# Fitting a minibinder to an AbiEii/AbiGii toxin

Near the end of one target helix sits a tyrosine, flanked by two arginines, offering both an aromatic face and a polar tip. It belongs to a Bacillota nucleotidyl transferase of the AbiEii/AbiGii toxin family, and facing it is a 63-residue minibinder. Every structure and outcome here is a computed prediction, with no binding experiment behind it.

Target: MESVLSEKLHTILVRAENNSRSKDYYDIYTILNKQLEKIDFEDLKVAVSLTFRYRQTVISKERAVEIINLIKLDEAIRDRWDRYQKKNPYAKGINFELVIETIYKLINEVM

Starting binder: QNYDAFDVTTEQVFRYFRRMFRKAIARLVRAIENGDSSKTIRKAIRNLIYLLLMYADFLRSLQ

This is the structural model for those sequences.
Amino acid sequence: MESVLSEKLHTILVRAENNSRSKDYYDIYTILNKQLEKIDFEDLKVAVSLTFRYRQTVISKERAVEIINLIKLDEAIRDRWDRYQKKNPYAKGINFELVIETIYKLINEVM
Amino acid sequence: QNYDAFDVTTEQVFRYFRRMFRKAIARLVRAIENGDSSKTIRKAIRNLIYLLLMYADFLRSLQ
Repeated sequence: MESVLSEKLHTILVRAENNSRSKDYYDIYTILNKQLEKIDFEDLKVAVSLTFRYRQTVISKERAVEIINLIKLDEAIRDRWDRYQKKNPYAKGINFELVIETIYKLINEVM
Repeated sequence: QNYDAFDVTTEQVFRYFRRMFRKAIARLVRAIENGDSSKTIRKAIRNLIYLLLMYADFLRSLQ
């Protein structure tokens, strides 16, 4: 679980506005909001550090927040999310603002 | 000792790997004992291999 979250966070930050995979946003939201009690945040912080090192990615917390700010305002990502929700009933009720707030909280916890 | 900019100690990383190896091995053993498909067993093996590669990278970083 922690390794899955770390890979999803890494993908979102590296691909930024070029990430066309709405499922990445859905997965990170649902794990953190529907399975929160199953997450060991000490292990999650370790998993994130190992993932970023292994993939040779250097992104500061401040840069990560800037990337999420850009994603928040990106019309193409929002359009893909809206289509994803319409096609996938299990994602209804999860507006993109909730997903974005979840990612900010994750960044604050692990970076 | 901090491992990197994420303020994680080497002790935390060693504890993490011990837990993750234990879980990955247990999943593989259960898949074999339960007679799971070859696809399931291969996924368990791939996950274990990935964990080993990350561990090797971590050990190199301590040199």

In the starting model, the binder's opening loop lies against target K45, V46, S49, F52 and R53. Helix 1 covers target V46 and L50, and helix 2 meets that tyrosine, Y54. Substitutions are always in the binder, and each variant is compared with the baseline, the best design so far.

## D to P at position 4, F to Y at 6, Y to E at 16, F to M at 17

What happens when the loop stiffens and helix 1 sheds its rings?

Result: The variant comes out far behind in the prediction, with no reliable pose. Binder Y16 had covered target D43, V46, A47 and L50, with binder F17 also on L50. Glutamate probably suits this largely greasy patch poorly, especially beside an aspartate.

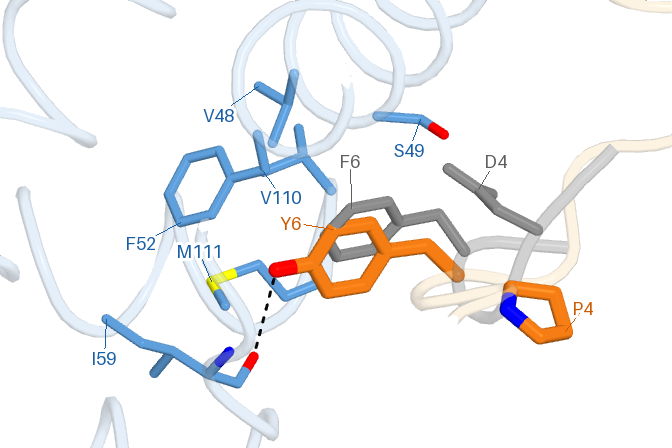
F to Y at 6 and D to P at 4 near target V48, S49 and F52, with old side chains gray, new ones orange and target residues blue. Throughout, dashed lines are the polar contacts of just the one model drawn; only those that persist from model to model count as bonds in the text.

## Y to F at position 50, D to K at 57, S to P at 61

How does helix 2 take a lost hydroxyl, a reversed charge and a proline?

Result: These substitutions are expected to reduce affinity. Binder Y50 hydrogen-bonded to target E7 and R55, whereas phenylalanine, lacking the hydroxyl, makes no lasting contact. Binder K57 still meets target Y54 but forfeits the aspartate's salt bridge to R53.

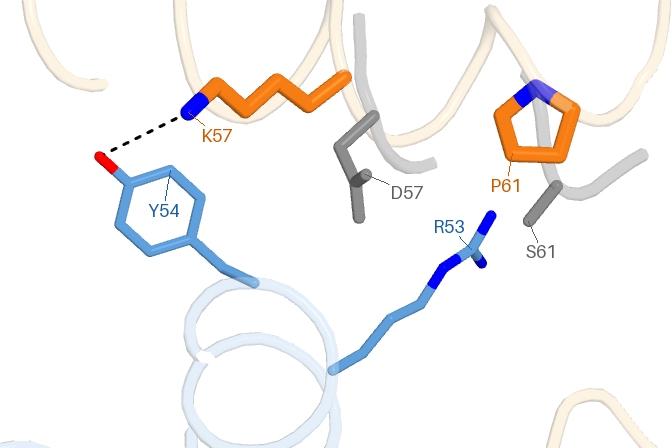
D to K at 57 and S to P at 61 beside target R53 and Y54.

## A to L at position 5, F to Y at 6, D to N at 57

Does a bulkier loop, paired with one less negative charge, help?

Result: The variant comes out ahead in the prediction and becomes the baseline. Where alanine made no steady contact, binder L5 rests on target F52 and R53, its backbone bonding to S49. Binder Y6 keeps the old ring's contacts with target V48, S49, F52 and M111, adding hydrogen bonds to K45 and the I59 backbone. A better-anchored loop may outweigh the salt bridge lost at binder position 57.

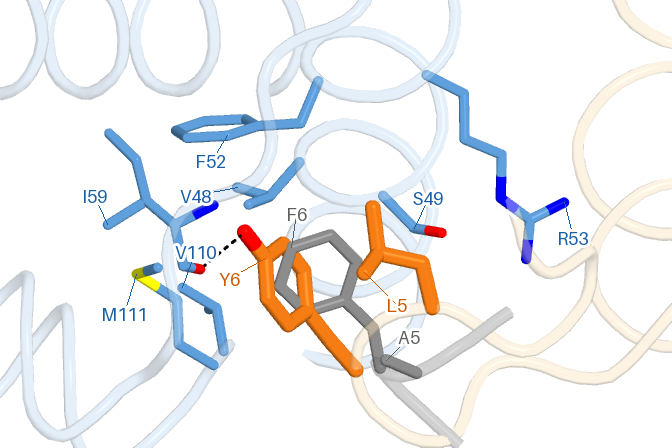
F to Y at 6 and A to L at 5 against target S49, F52, R53 and I59.

## D to M at position 4, L to M at 5, V to L at 8, V to A at 13

Can the loop and helix 1 accept a different set of hydrophobic shapes?

Result: Predicted affinity falls. The pose shifts, binder M5 loses leucine's hold on target F52 and R53, and binder L8 no longer reaches K45. Binder A13 only grazes target V46. Shape seems to matter as well as hydrophobicity.

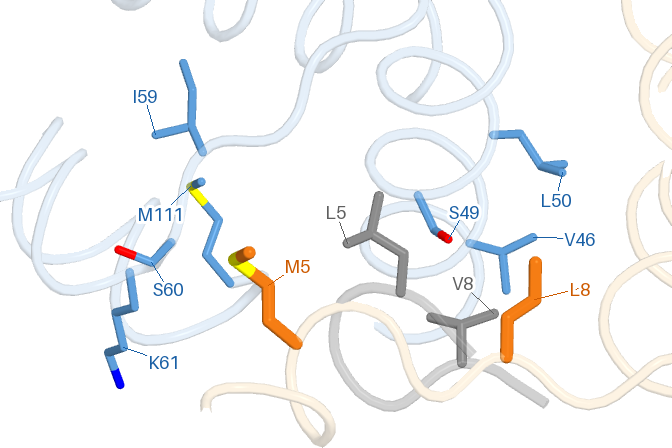
V to L at 8 and L to M at 5 near target V46, S49 and L50.

## D to G at position 7, A to K at 24, L to A at 53, M to I at 54

What comes of trimming and reshaping helix 2, with further changes elsewhere?

Result: This combination is expected to enhance affinity and is carried forward. Binder A53 settles against target Y54, which leucine hardly reached, while binder I54 retains methionine's contacts with L50 and Y54. Binder Y50 regains target Y54 and R55, and binder D4 forms a salt bridge with R53. Less bulk may let helix 2 seat better. Binder G7 and K24 make no steady contact.

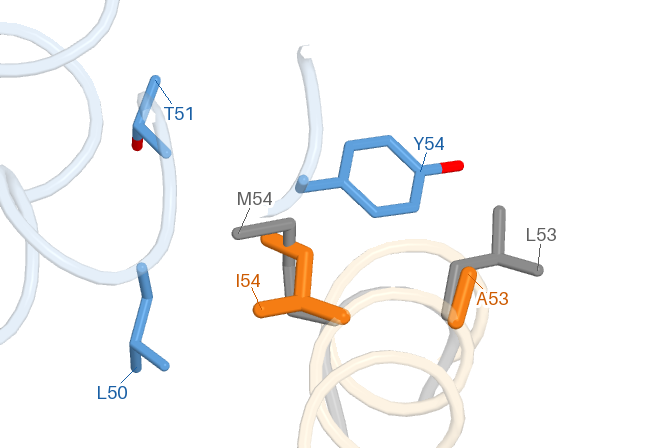
M to I at 54 and L to A at 53 beside target L50 and Y54.

## D to E at position 4, L to K at 5, A to V at 53, I to S at 54

Can polar side chains stand in for leucine and isoleucine?

Result: Predicted affinity drops sharply. In a shifted pose, binder K5 leaves target F52, binder E4 loses the R53 salt bridge, and binder V53 leaves Y54. Binder S54 barely reaches target L50, probably being too small and polar to cover it.

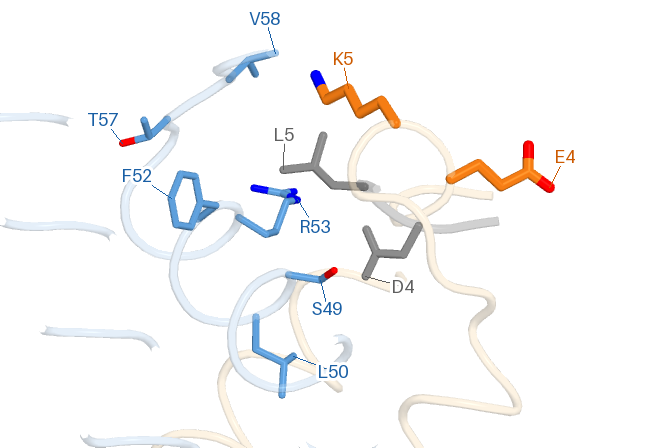
L to K at 5 and D to E at 4 near target S49, F52 and R53.

## D to L at position 4, D to E at 36, A to L at 56

Does replacing the opening loop's aspartate matter, alongside these other changes?

Result: The prediction is essentially unchanged, so the baseline stays. Binder L4 gives up the salt bridge to target R53 and merely brushes S49, suggesting that the bridge is dispensable. Binder positions 36 and 56 stay off the interface.

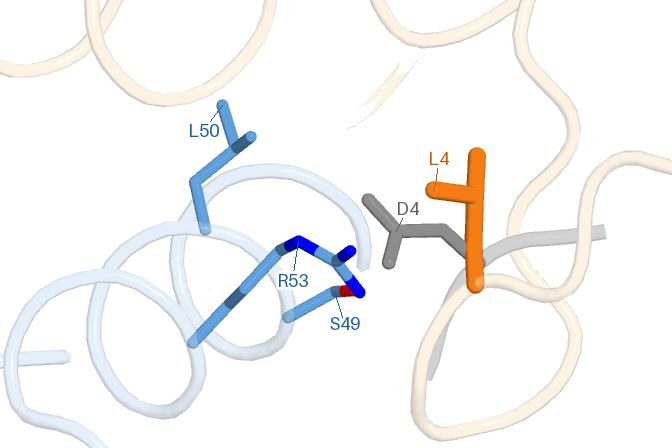
D to L at 4 near target S49, L50 and R53.

## L to P at position 5, Y to W at 6, Y to K at 16, R to N at 19

How does a remodelled loop fare when helix 1 also changes?

Result: It falls far behind in the prediction, without a dependable pose. Binder L5 and Y6 had gripped target F52, and binder R19 paired with D40 and D43. Proline lacks a backbone NH, tryptophan lacks the hydroxyl, asparagine lacks the charge, and lysine cannot supply Y16's ring. Any could contribute.

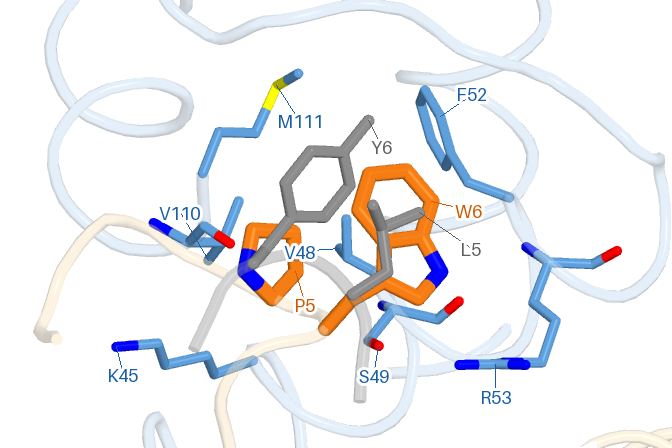
Y to W at 6 and L to P at 5 near target S49 and F52, with the variant laid onto the earlier design's pose.

## D to Y at position 4, Q to N at 12, Y to R at 16

Can arginine take over from tyrosine in helix 1?

Result: Expected affinity is much lower, and no convincing pose emerges. Binder Q12 had little contact to lose, and D4 has already looked replaceable, so suspicion falls on position 16. Arginine could complement target D43, but probably covers V46, A47 and L50 poorly.

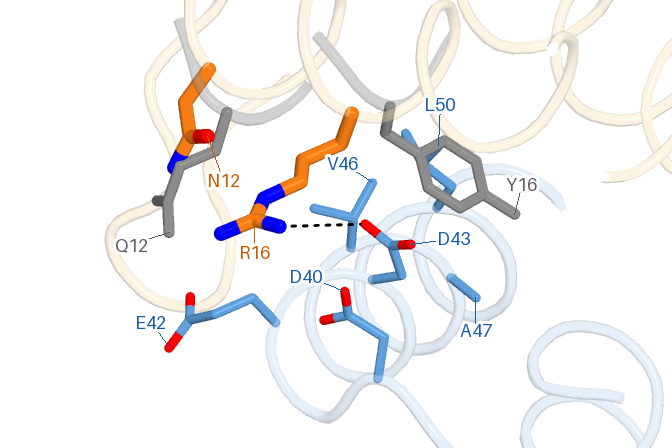
Y to R at 16 and Q to N at 12 near target D43, V46, A47 and L50.

## L to K at position 5, V to Q at 8, Y to K at 50, N to R at 57

What does extra positive charge do across the loop and helix 2?

Result: The prediction puts this variant far behind, with its placement unresolved. Binder L5 and V8 had covered target F52 and V46, and binder Y50 bonded to E7 and R55. Besides sacrificing nonpolar surface, the substitutions may bring repulsion from target R53 and R55.

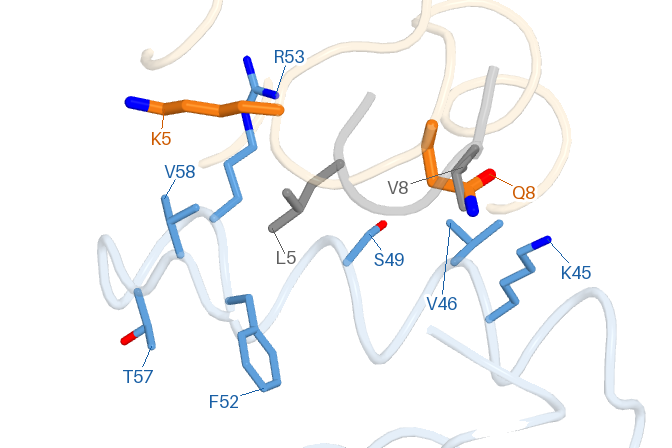
V to Q at 8 and L to K at 5 near target K45, V46, F52 and R53.

## L to N at position 5, A to V at 53, S to Q at 61

Is a neutral amide a workable replacement for the loop's leucine?

Result: A large loss of affinity is predicted. Binder N5 lets go of target S49 and F52, and neighbouring Y6 loses V48 and S49. Binder V53 still touches target Y54, while binder Q61 trades a hydrogen bond to R53 for packing. The loosened loop is the likeliest cause.

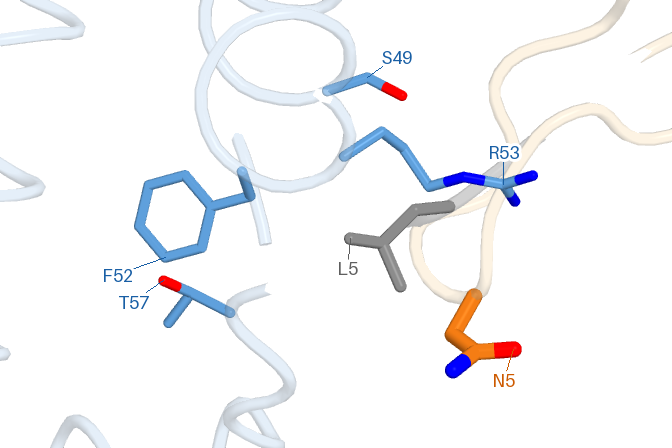
L to N at 5 beside target S49, F52 and R53.

## Y to N at position 6, V to L at 13, A to Q at 53, F to I at 58

Can the binder do with fewer aromatic rings?

Result: This variant trails badly in the prediction. Binder N6 only skims target S49, abandoning tyrosine's contacts with V48, F52, I59 and M111. Binder Q53 loses target Y54. Since binder L13 and I58 both keep target L50, the missing ring at 6 is the stronger suspect.

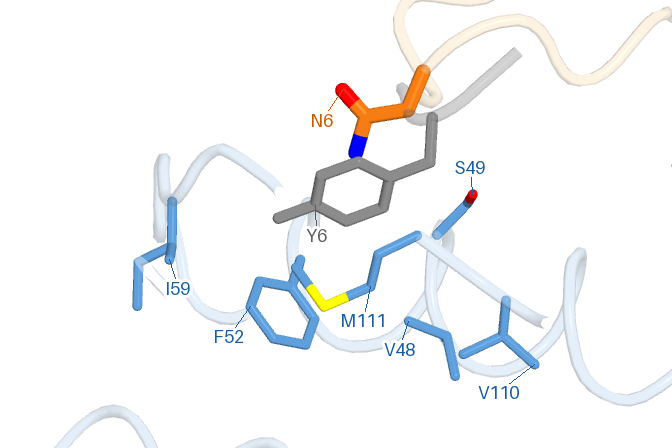
Y to N at 6 among target V48, F52, I59 and M111.

## R to L at position 15, Y to L at 50, A to V at 53, N to F at 57

Does a greasier face on both helices help?

Result: Affinity is expected to decline. Binder L15 cannot form arginine's salt bridge with target E42, and binder L50 loses the bonds to E7 and R55. Binder V53 leaves target Y54. Binder F57 does lie against target R53 and Y54, apparently without compensating.

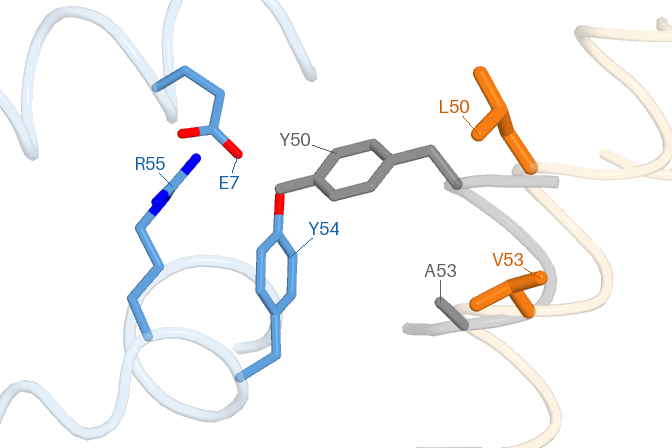
Y to L at 50 and A to V at 53 near target E7, Y54 and R55.

## V to A at position 13, E to R at 33, A to L at 56

What follows from shrinking a helix 1 residue and changing others off the interface?

Result: The variant moves ahead in the prediction and is the new baseline. Binder A13 only grazes target V46 and L50, and R33 and L56 make no steady contact. Elsewhere, binder Y3 gains hydrogen bonds to target S49 and packs against L50, while binder D4's salt bridge disappears. The effect may be indirect, as the substituted residues' own contacts do not explain it.

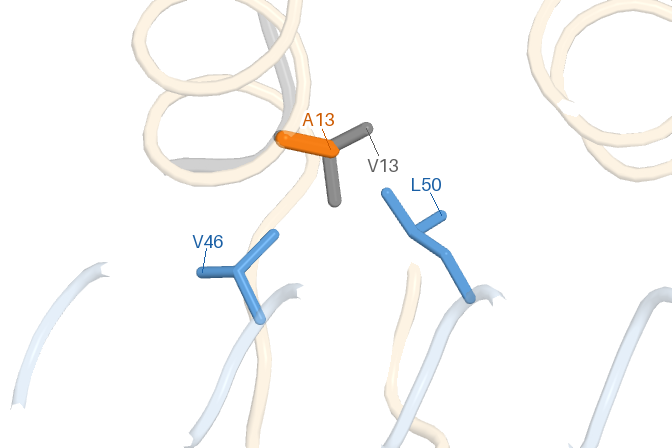
V to A at 13 beside target V46 and L50.

## Y to E at position 3, V to A at 8, R to D at 15, I to F at 54

How do new acidic groups combine with resized hydrophobic ones?

Result: Modelled affinity falls steeply, leaving no trustworthy pose. Binder Y3's ring on target L50 is gone, and binder V8, which touched V46, shrinks. Binder D15 probably repels arginine's former partner, target E42, while binder F54 may crowd L50 and Y54.

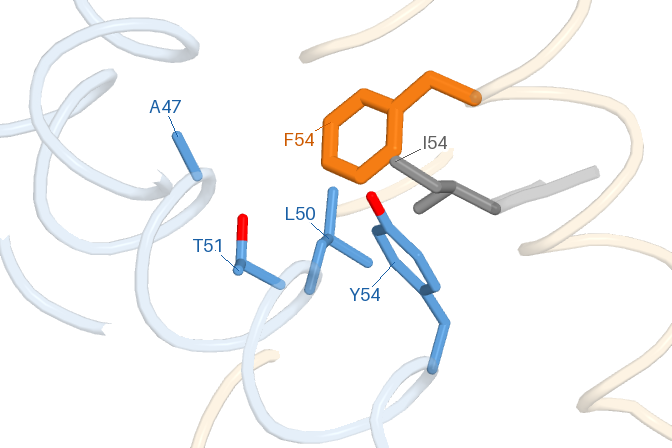
I to F at 54 near target A47, L50 and Y54.

## Y to F at position 6, V to F at 8, A to S at 13, Y to S at 16

Will phenylalanines in the loop and serines in helix 1 do?

Result: The variant lands far behind in the prediction, with no secure placement. Binder F6 lacks the hydroxyl to bond with target I59, and binder F8 may crowd V46. Phenylalanine at 6 was compatible with the starting pose, so losing binder Y16's ring is a likelier culprit.

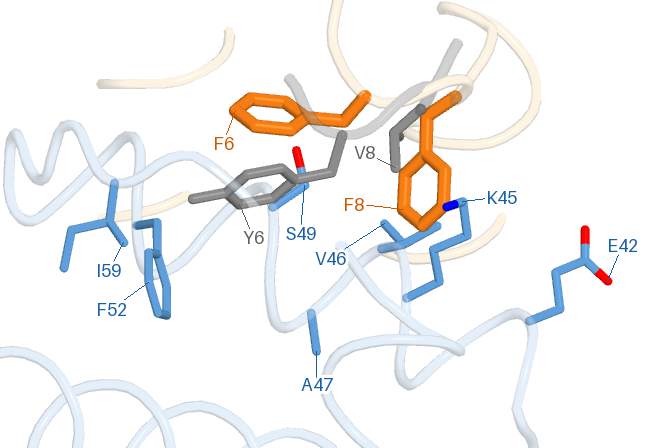
Y to F at 6 and V to F at 8 near target V46, F52 and I59, with the variant laid onto the earlier design's pose.

## What this target wants

The best design is the baseline that introduced A13, R33 and L56, retaining L5, Y6, G7, K24, A53, I54 and N57 from earlier variants. It comes out far ahead of the start in the prediction, with a confidently modelled interface.

Final binder: QNYDLYGVTTEQAFRYFRRMFRKKIARLVRAIRNGDSSKTIRKAIRNLIYLLAIYLNFLRSLQ

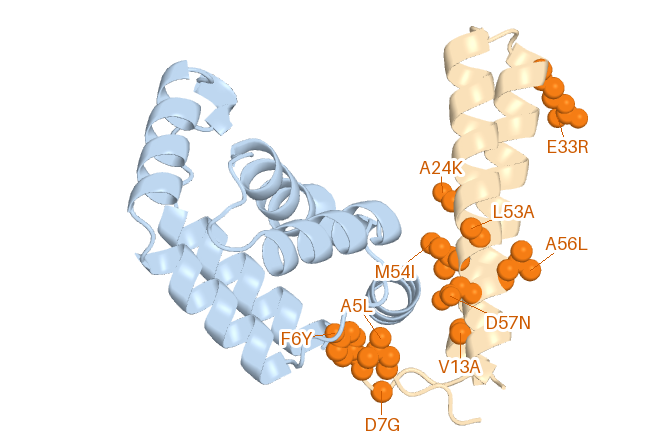
The final complex, with the target pale blue, the binder pale orange and side chains that differ from the start as orange spheres.

Substitutions came in groups, so these preferences are inferences. In the binder's loop, the predictions favor leucine at 5 and tyrosine at 6 around target F52, with Y3 bonding to target S49 and compact V8 on V46.

In helix 1, they favor tyrosine at 16, since every variant replacing it lacked a reliable pose. Binder R15 and R19 complement target E42 and D43, while binder F17 covers L50.

In helix 2, they favor Y50 for its hydrogen bonds to target E7 and R55. Small A53, branched I54 and neutral N57 fit around target Y54, with binder F58 on L50.

The predictions argue against polar replacements at binder positions 5, 8 and 54, enlarging 53, and removing the rings at 6, 16 or 50. Salt bridges to target R53 appear optional.